Q: The target is an acylphosphatase from Actinomycetota, possibly just one domain: MTQRRRVVAHGNVQGVFFRDSTRREAERRGVAGWAENLSDGTVGAVFEGPEADVEAMVEFVRGGPGHSTVDGLDVAVEEPEGLSGFLTR

The starting binder is a nanobody: QVQLQESGGGLVQSGGSLRLSCAASRNVSSFHEIGWYRQAPGNQRELVASIFDDGILRYVDSVKGRFTISRDIAENTVYLQMNSLNPEDTAVYYCKGTLLVRRVFNSYWGKGTQVTVSS

This is the structural model for those sequences.
Amino acid sequence: MTQRRRVVAHGNVQGVFFRDSTRREAERRGVAGWAENLSDGTVGAVFEGPEADVEAMVEFVRGGPGHSTVDGLDVAVEEPEGLSGFLTR
Amino acid sequence: QVQLQESGGGLVQSGGSLRLSCAASRNVSSFHEIGWYRQAPGNQRELVASIFDDGILRYVDSVKGRFTISRDIAENTVYLQMNSLNPEDTAVYYCKGTLLVRRVFNSYWGKGTQVTVSS
């Protein structure tokens, strides 16, 4: 069953390869979605896919991908939207 | 209060065209993401097309080349131009806008407009 999570990561998360590292892990797992820099200095991401893989992506970003330091992570459950592929913006 | 109102739905023959409008109660560029979703009977709601705040567009593969999403900032309206319609496009079409407030994304939905494509 497809699941969707939206996250907002706080900390030293922009300019540290967060989005690119997250995209590569998502592609490895076949998880759809995106990662994006937000104007308040945080990074947002959306993950869609099988529950186990989506949960793994949430834990991956909690751990601070790339050179990032994540000191907080907001996680929300959302309804799937039929996404394919993973992009960065 | 955020309000979204769809219009432009109706009955159209296969191969025909329709243009949907979503009138927003706030500047359409202030949404983090705004776009169109559809739901056919017995199916889950799915993305059709959306626009991010920076102008990047997304389309589901089944509508690429046939549908075009656009926005008119002066009129606070998002459009979906639907060309080459086929019966599989029959659904209720919803406008959805997403805002980021205090690190939380909030979604707002219109009430939907029916599109019916006859063979």
């Amino acid at each position: 069953m497809t699941q969707r999570r939206r996250v907002v990561a706080h900390g030293n998360v922009q300019g540290v390869f967060f989005r690119d590292s997250t995209r590569r892990e998502a592609e490895r797992r076949g998880v759809a979605g995106w990662a994006e820099n937000l104007s308040d200095g945080t990074v947002g991401a959306v993950f869609e896919g099988p529950e186990a893989d989506v949960e793994a992506m949430v834990e991956f970003v909690r751990g601070g991908p790339g050179h990032s330091t994540v000191d907080g992570l907001d996680v929300a459950v959302e309804e799937p939207e039929g996404l394919s592929g993973f992009l960065t913006r | 209060q955020v309000q979204l109102q769809e219009s432009g739905g109706g009955l159209v023959q296969s191969g025909g065209s329709l243009r949907l409008s979503c009138a927003a109660s706030r500047n359409v560029s202030s949404f983090h993401e705004i776009g169109w979703y559809r739901q056919a009977p017995g199916n889950q709601r799915e993305l059709v097309a959306s626009i991010f705040d920076d102008g990047i567009l997304r389309y589901v593969d089944s509508v690429k080349g046939r549908f075009t999403i656009s926005r008119d900032i002066a009129e606070n309206t998002v459009y979906l131009q639907m060309n080459s319609l086929n019966p599989e496009d029959t659904a209720v079409y919803y406008c959805k806008g997403t805002l980021l407030v205090r690190r939380v994304f909030n979604s707002y939905w219109g009430k939907g407009t029916q599109v019916t494509v006859s063979s």

How does it sit?

A: The structures and binding outcomes here all come from computation, with nothing measured at the bench. Numbering runs sequentially along each chain, not by an antibody scheme.

The nanobody covers a face made mostly of strands. Its CDR2 loop meets the target's Trp34, Leu87 and Arg89, while CDR3 lies across Arg6, Val8, His10 and Leu38. The binder's Tyr37, Leu47 and Lys96 gather around a target loop residue, Glu81, and His32 in CDR1 hydrogen-bonds to the target's Glu36.

Q: The binder's Arg58, in CDR2, rests against the target's Trp34 and Leu87. Before I order leucine in place of Arg58, does it hurt binding?

A: Yes, predicted binding suffers badly, and no reliable pose emerges. Leucine suits greasy neighbours, but probably lacks the reach and polar tip needed here.

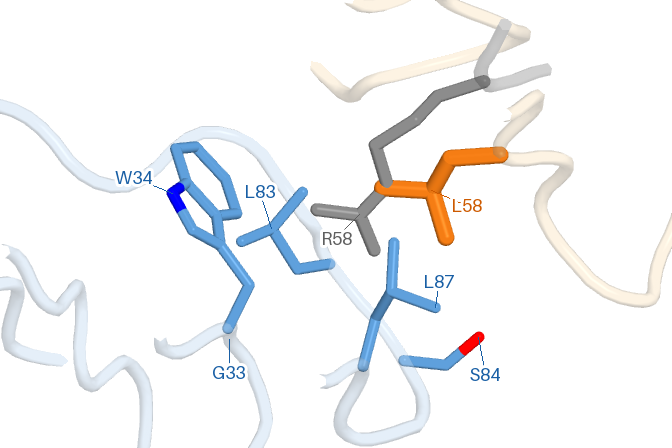
Leucine in place of Arg58 near the target's Trp34 and Leu87, with the old side chain gray, the new one orange and target residues blue. The close-ups each come from a single predicted structure, whose polar contacts are dashed; the text follows the consensus of the predictions, so the two can differ.

Q: Lys96, in CDR3, forms a salt bridge with the target's Glu81 but sits near its positive Arg4. Would serine in place of Lys96 beat the current lead, our starting design?

A: Probably not; it is predicted to fall far short, with no convincing placement. The salt bridge seems to outweigh any repulsion from Arg4.

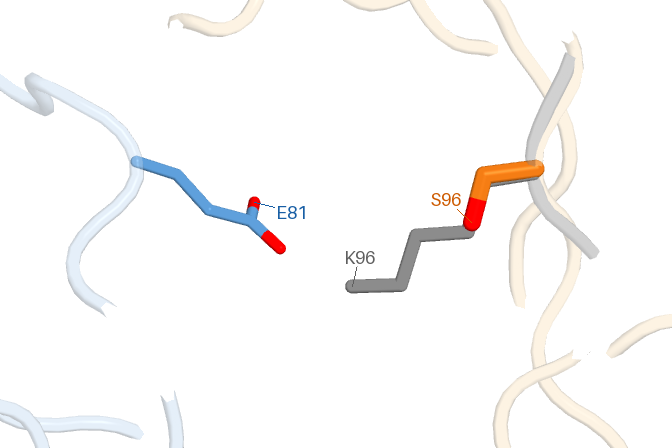
Serine in place of Lys96, overlaid on the earlier pose beside the target's Glu81.

Q: Phe105, in CDR3, lies against the target's Arg6 and Val8. Does tyrosine in place of Phe105 leave binding better or worse?

A: Much worse, by prediction, and the pose becomes uncertain. Tyrosine adds only a hydroxyl, which may lack room or a partner to compensate for shedding water.

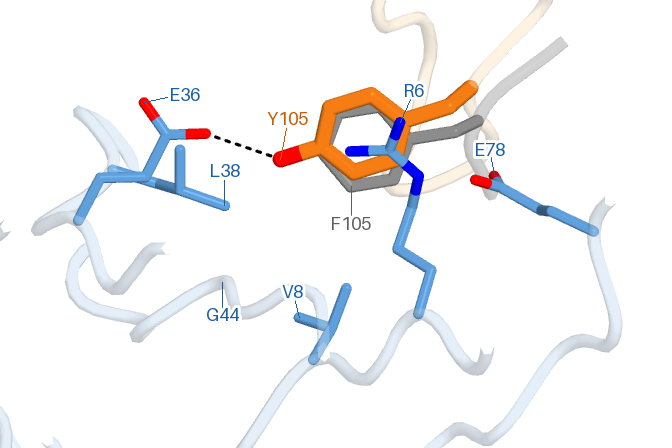
Tyrosine in place of Phe105, near the target's Arg6, Val8 and Glu36.

Q: Since that ring touches the target's Arg6, does aspartate in place of Phe105 strengthen the hold?

A: No, modelled binding gets far weaker, without a dependable pose. A possible charge pair apparently cannot replace the ring's broad nonpolar surface.

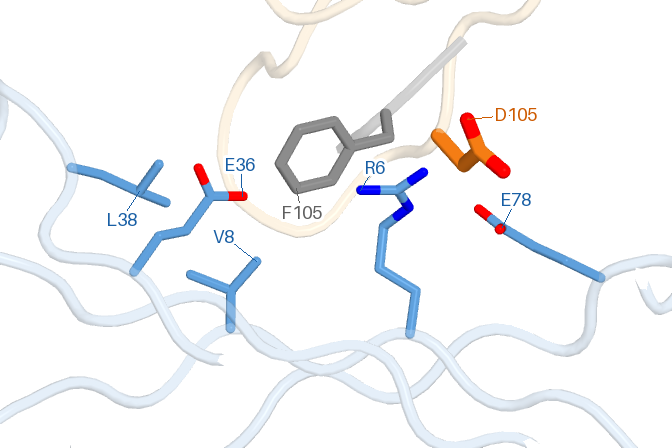
Aspartate in place of Phe105, overlaid on the earlier pose near the target's Arg6 and Val8.

Q: Asp54, in CDR2, makes a salt bridge to the target's Arg89. Would histidine in place of Asp54 harm binding?

A: Yes, severely, according to the prediction, which settles on no clear arrangement. Histidine is mostly neutral, so Arg89 presumably loses a negative partner it needs.

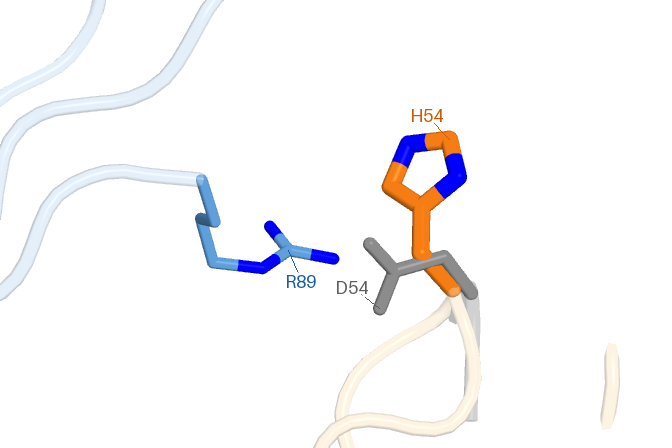
Histidine in place of Asp54, overlaid on the earlier pose beside the target's Arg89.

Q: Arg103, in CDR3, lies against the target's His10, hydrogen-bonds to it and pairs with Asp74. If built, would a variant with threonine in place of Arg103 outdo the current lead?

A: Probably not; it is expected to bind less well, and its placement is doubtful. Threonine may be too short to reach His10.

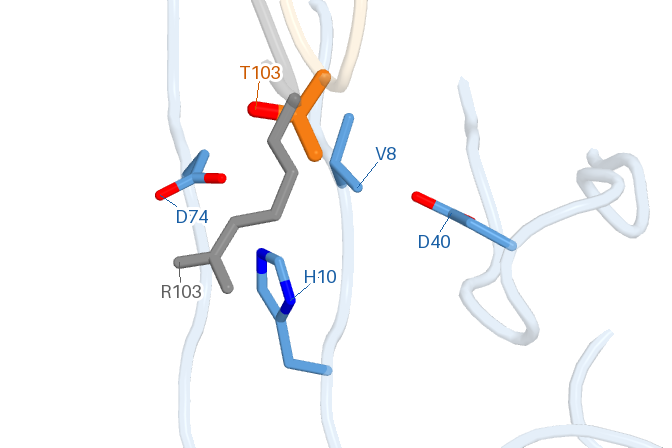
Threonine in place of Arg103, near the target's His10 and Asp74.

Q: Back at the salt bridge to the target's Glu81, is histidine in place of Lys96 better or worse?

A: Far worse in the prediction, with no trustworthy pose. Like serine, histidine is shorter than lysine and lacks a dependable positive charge, which suggests Glu81 needs that partner.

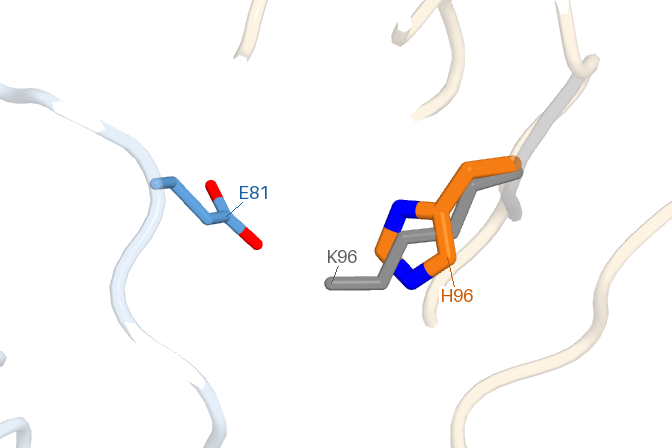
Histidine in place of Lys96, overlaid on the earlier pose beside the target's Glu81.

Q: At the contact with the target's His10 and Asp74, does histidine in place of Arg103 tighten binding?

A: No, predicted binding stays roughly where it was, so the current lead stands. The ring still rests on His10 and now touches and hydrogen-bonds to the target's Asp40, perhaps offsetting the lost salt bridge.

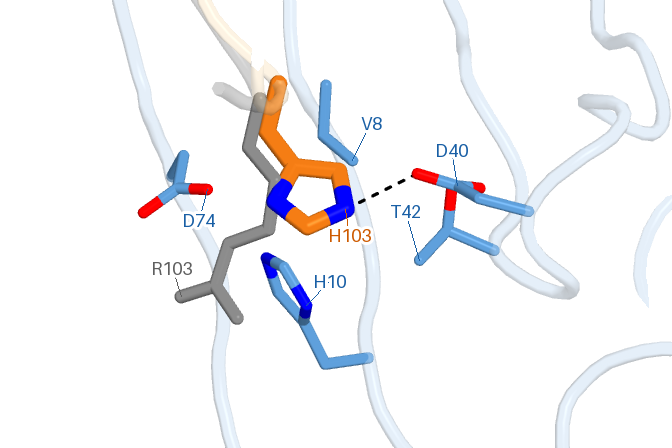
Histidine in place of Arg103, near the target's His10, Asp40 and Asp74.

Q: Before I order glutamine in place of Phe105, over the target's Arg6 and Val8, does it cost any binding?

A: Yes, the predicted loss is large and the pose unresolved. Even an uncharged polar group seems a poor substitute for the flat ring.

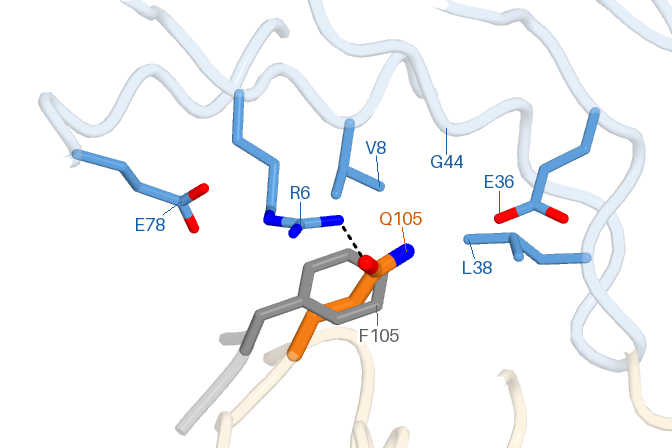
Glutamine in place of Phe105, near the target's Arg6, Val8 and Leu38.

Q: Ile56, in CDR2, only grazes the target's Arg89. Would phenylalanine in place of Ile56 beat the current lead?

A: Most likely, yes; predicted binding improves, and this variant becomes the current lead. The ring settles against Arg89, probably because an aromatic face suits arginine's flat, positive end.

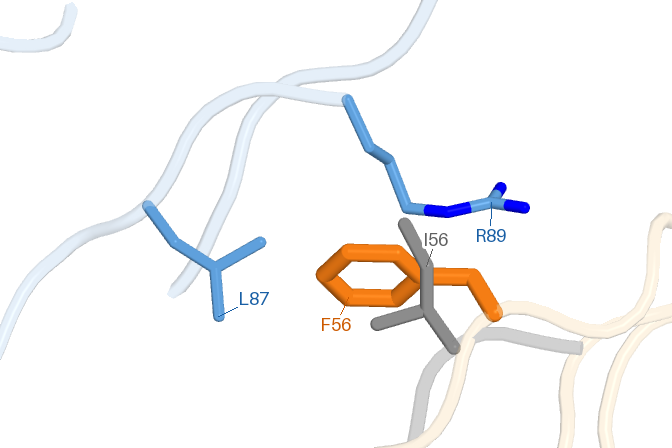
Phenylalanine in place of Ile56, beside the target's Leu87 and Arg89.

Q: With Phe56 carried forward, Phe105 still covers the target's Arg6 and Val8. Is tyrosine in place of Phe105 now better or worse?

A: Again much worse by prediction, with no secure pose. The change in CDR2 apparently makes the hydroxyl no easier to accommodate.

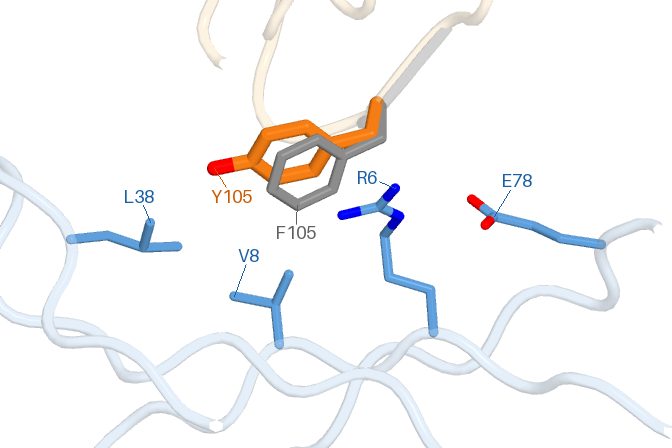
Tyrosine in place of Phe105, overlaid on the earlier pose near the target's Arg6 and Val8.

Q: Phe56 now leans on the target's positive Arg89. Does glutamate in place of Phe56 strengthen the hold?

A: No, computed binding weakens sharply and no clear pose remains. The binder's Asp53 and Asp54 already pair with Arg89, so another acid may crowd like charges while giving up nonpolar contact.

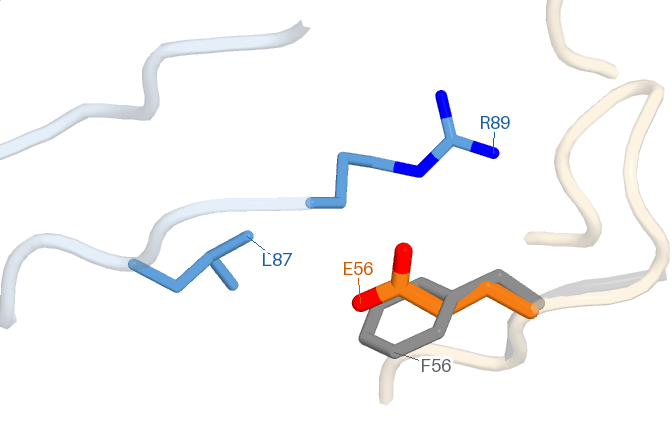
Glutamate in place of Phe56, overlaid on the earlier pose near the target's Leu87 and Arg89.

Q: Phe52, also in CDR2, touches the target's Trp34 and Arg89. Would tryptophan in place of Phe52 hurt?

A: Yes, predicted binding suffers. The bigger ring keeps both contacts and reaches the target's Glu36, but the binder's Arg58 comes off Trp34. The extra bulk may disturb the neighbouring fit.

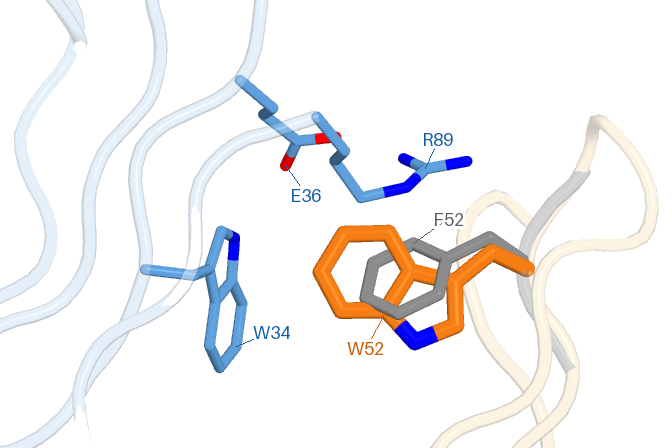
Tryptophan in place of Phe52, among the target's Trp34, Glu36 and Arg89.

Q: Glu33, in CDR1, just brushes the target's Trp34. Assuming it were built, would a variant with aspartate in place of Glu33 surpass the current lead?

A: Most likely, yes; it is predicted to bind better and becomes the current lead. Asp33 has no lasting target contact, so the effect looks indirect. The binder's Arg58 leaves Trp34 and gains hydrogen bonds to the backbone of the target's Gly33 and Ser84, while His32 nestles against Glu36. The shorter side chain may let its neighbours settle.

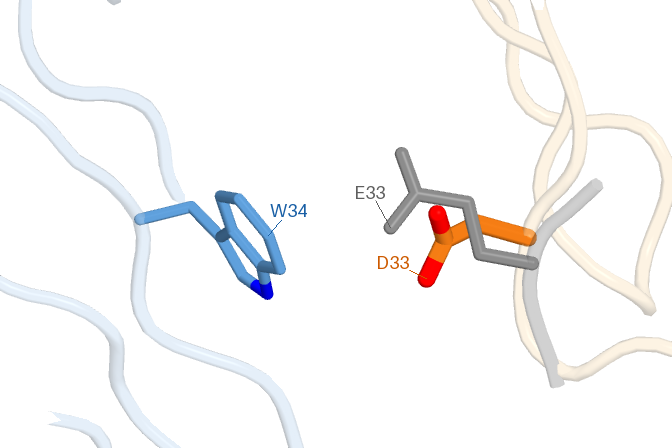
Aspartate in place of Glu33, near the target's Trp34.

Q: In this design, Phe105 rests on the target's Arg6. With leucine in place of Phe105, does the nanobody hold the target more or less tightly than the current lead?

A: Far less tightly in the model, with the placement left in doubt. Being nonpolar seems insufficient; phenylalanine's size and flat shape probably matter too.

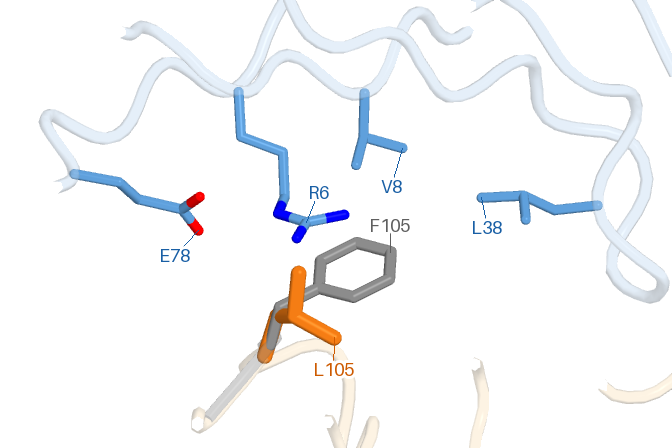
Leucine in place of Phe105, overlaid on the earlier pose near the target's Arg6 and Val8.

Q: Arg103 now lies on the target's Val8 and His10, hydrogen-bonding to the latter. Does asparagine in place of Arg103 improve the grip?

A: No, expected binding drops steeply, and no firm pose appears. Like threonine, asparagine may be too small to cover His10 as arginine and histidine can.

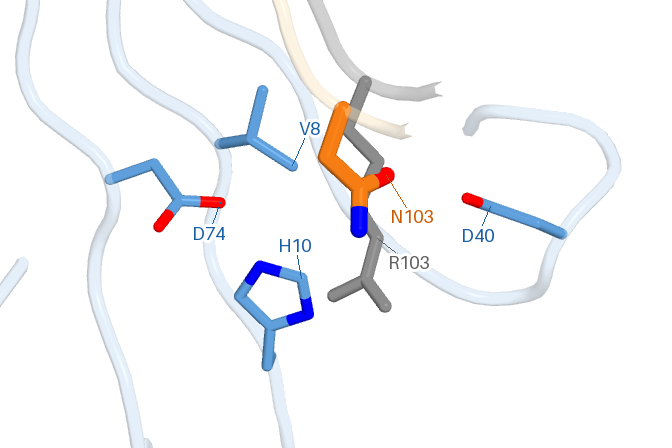
Asparagine in place of Arg103, near the target's Val8, His10 and Asp74.

Q: Leu100, in CDR3, sits against the target's Leu38. Before I order arginine in place of Leu100, does it damage binding?

A: No, it is predicted to help greatly, making this variant the current lead. Arg100 trades the Leu38 contact for a salt bridge with the target's Asp40, the likely source of the gain. Elsewhere, the binder's His32 eases away from Glu36, and Lys96 is no longer close to the target's Arg6, which may relieve repulsion.

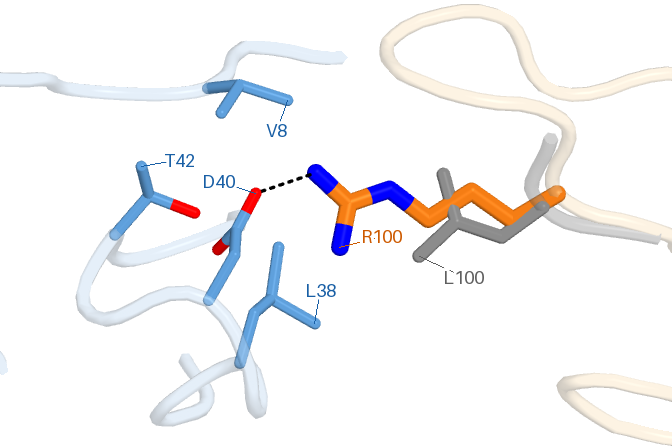
Arginine in place of Leu100, near the target's Leu38 and Asp40.

Q: Arg58 now touches the target's Leu87 and hydrogen-bonds to the backbone of Gly33, Ser84 and Gly85. Would glutamine in place of Arg58 beat the current lead?

A: Probably not; it is predicted to fall far short. Glutamine keeps the Leu87 contact but loses the backbone bonds. Like leucine, it probably cannot match arginine's long reach and multiple hydrogen-bond donors.

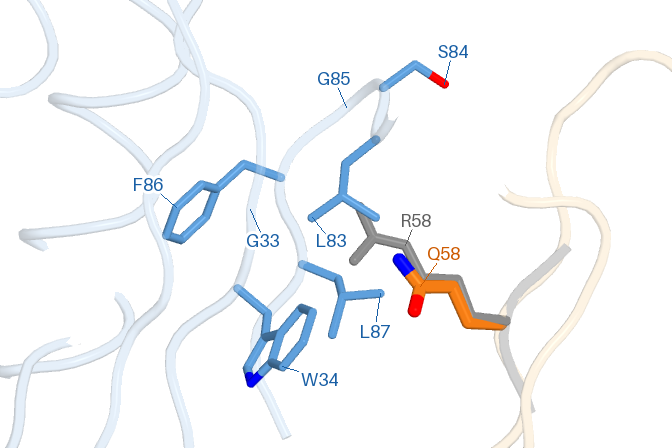
Glutamine in place of Arg58, near the target's Gly33, Ser84, Gly85 and Leu87.

Q: Which design comes out best overall?

A: The one combining Asp33, Phe56 and Arg100, with a confidently modelled interface and far better predicted binding than the start: QVQLQESGGGLVQSGGSLRLSCAASRNVSSFHDIGWYRQAPGNQRELVASIFDDGFLRYVDSVKGRFTISRDIAENTVYLQMNSLNPEDTAVYYCKGTLRVRRVFNSYWGKGTQVTVSS

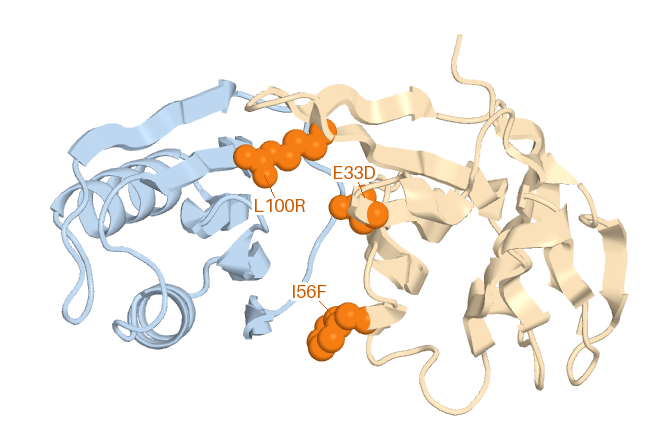
The final complex, with the target pale blue, the binder pale orange and side chains that differ from the start as orange spheres.

Q: What does this target want from a binder?

A: The predictions favor surrounding the target's Arg89 with acids at binder positions 53 and 54 and phenylalanines at 52 and 56. They favor positive partners for its acidic loop residues: Lys96 for Glu81, which the framework's Tyr37, Leu47 and Trp109 also contact, and Arg100 for Asp40. Position 58 wants arginine to reach the target's backbone, and position 105 wants phenylalanine against Arg6.

At 33, the shorter aspartate is preferred, apparently indirectly. At 103, arginine or histidine fares better than smaller polar residues, although Arg103 has no clear contact in the final pose.

The predictions argue against removing the charge at 54, 58 or 96, enlarging the ring at 52, or putting an acid at 56. At 105, even substitutes as similar as tyrosine and leucine are best avoided.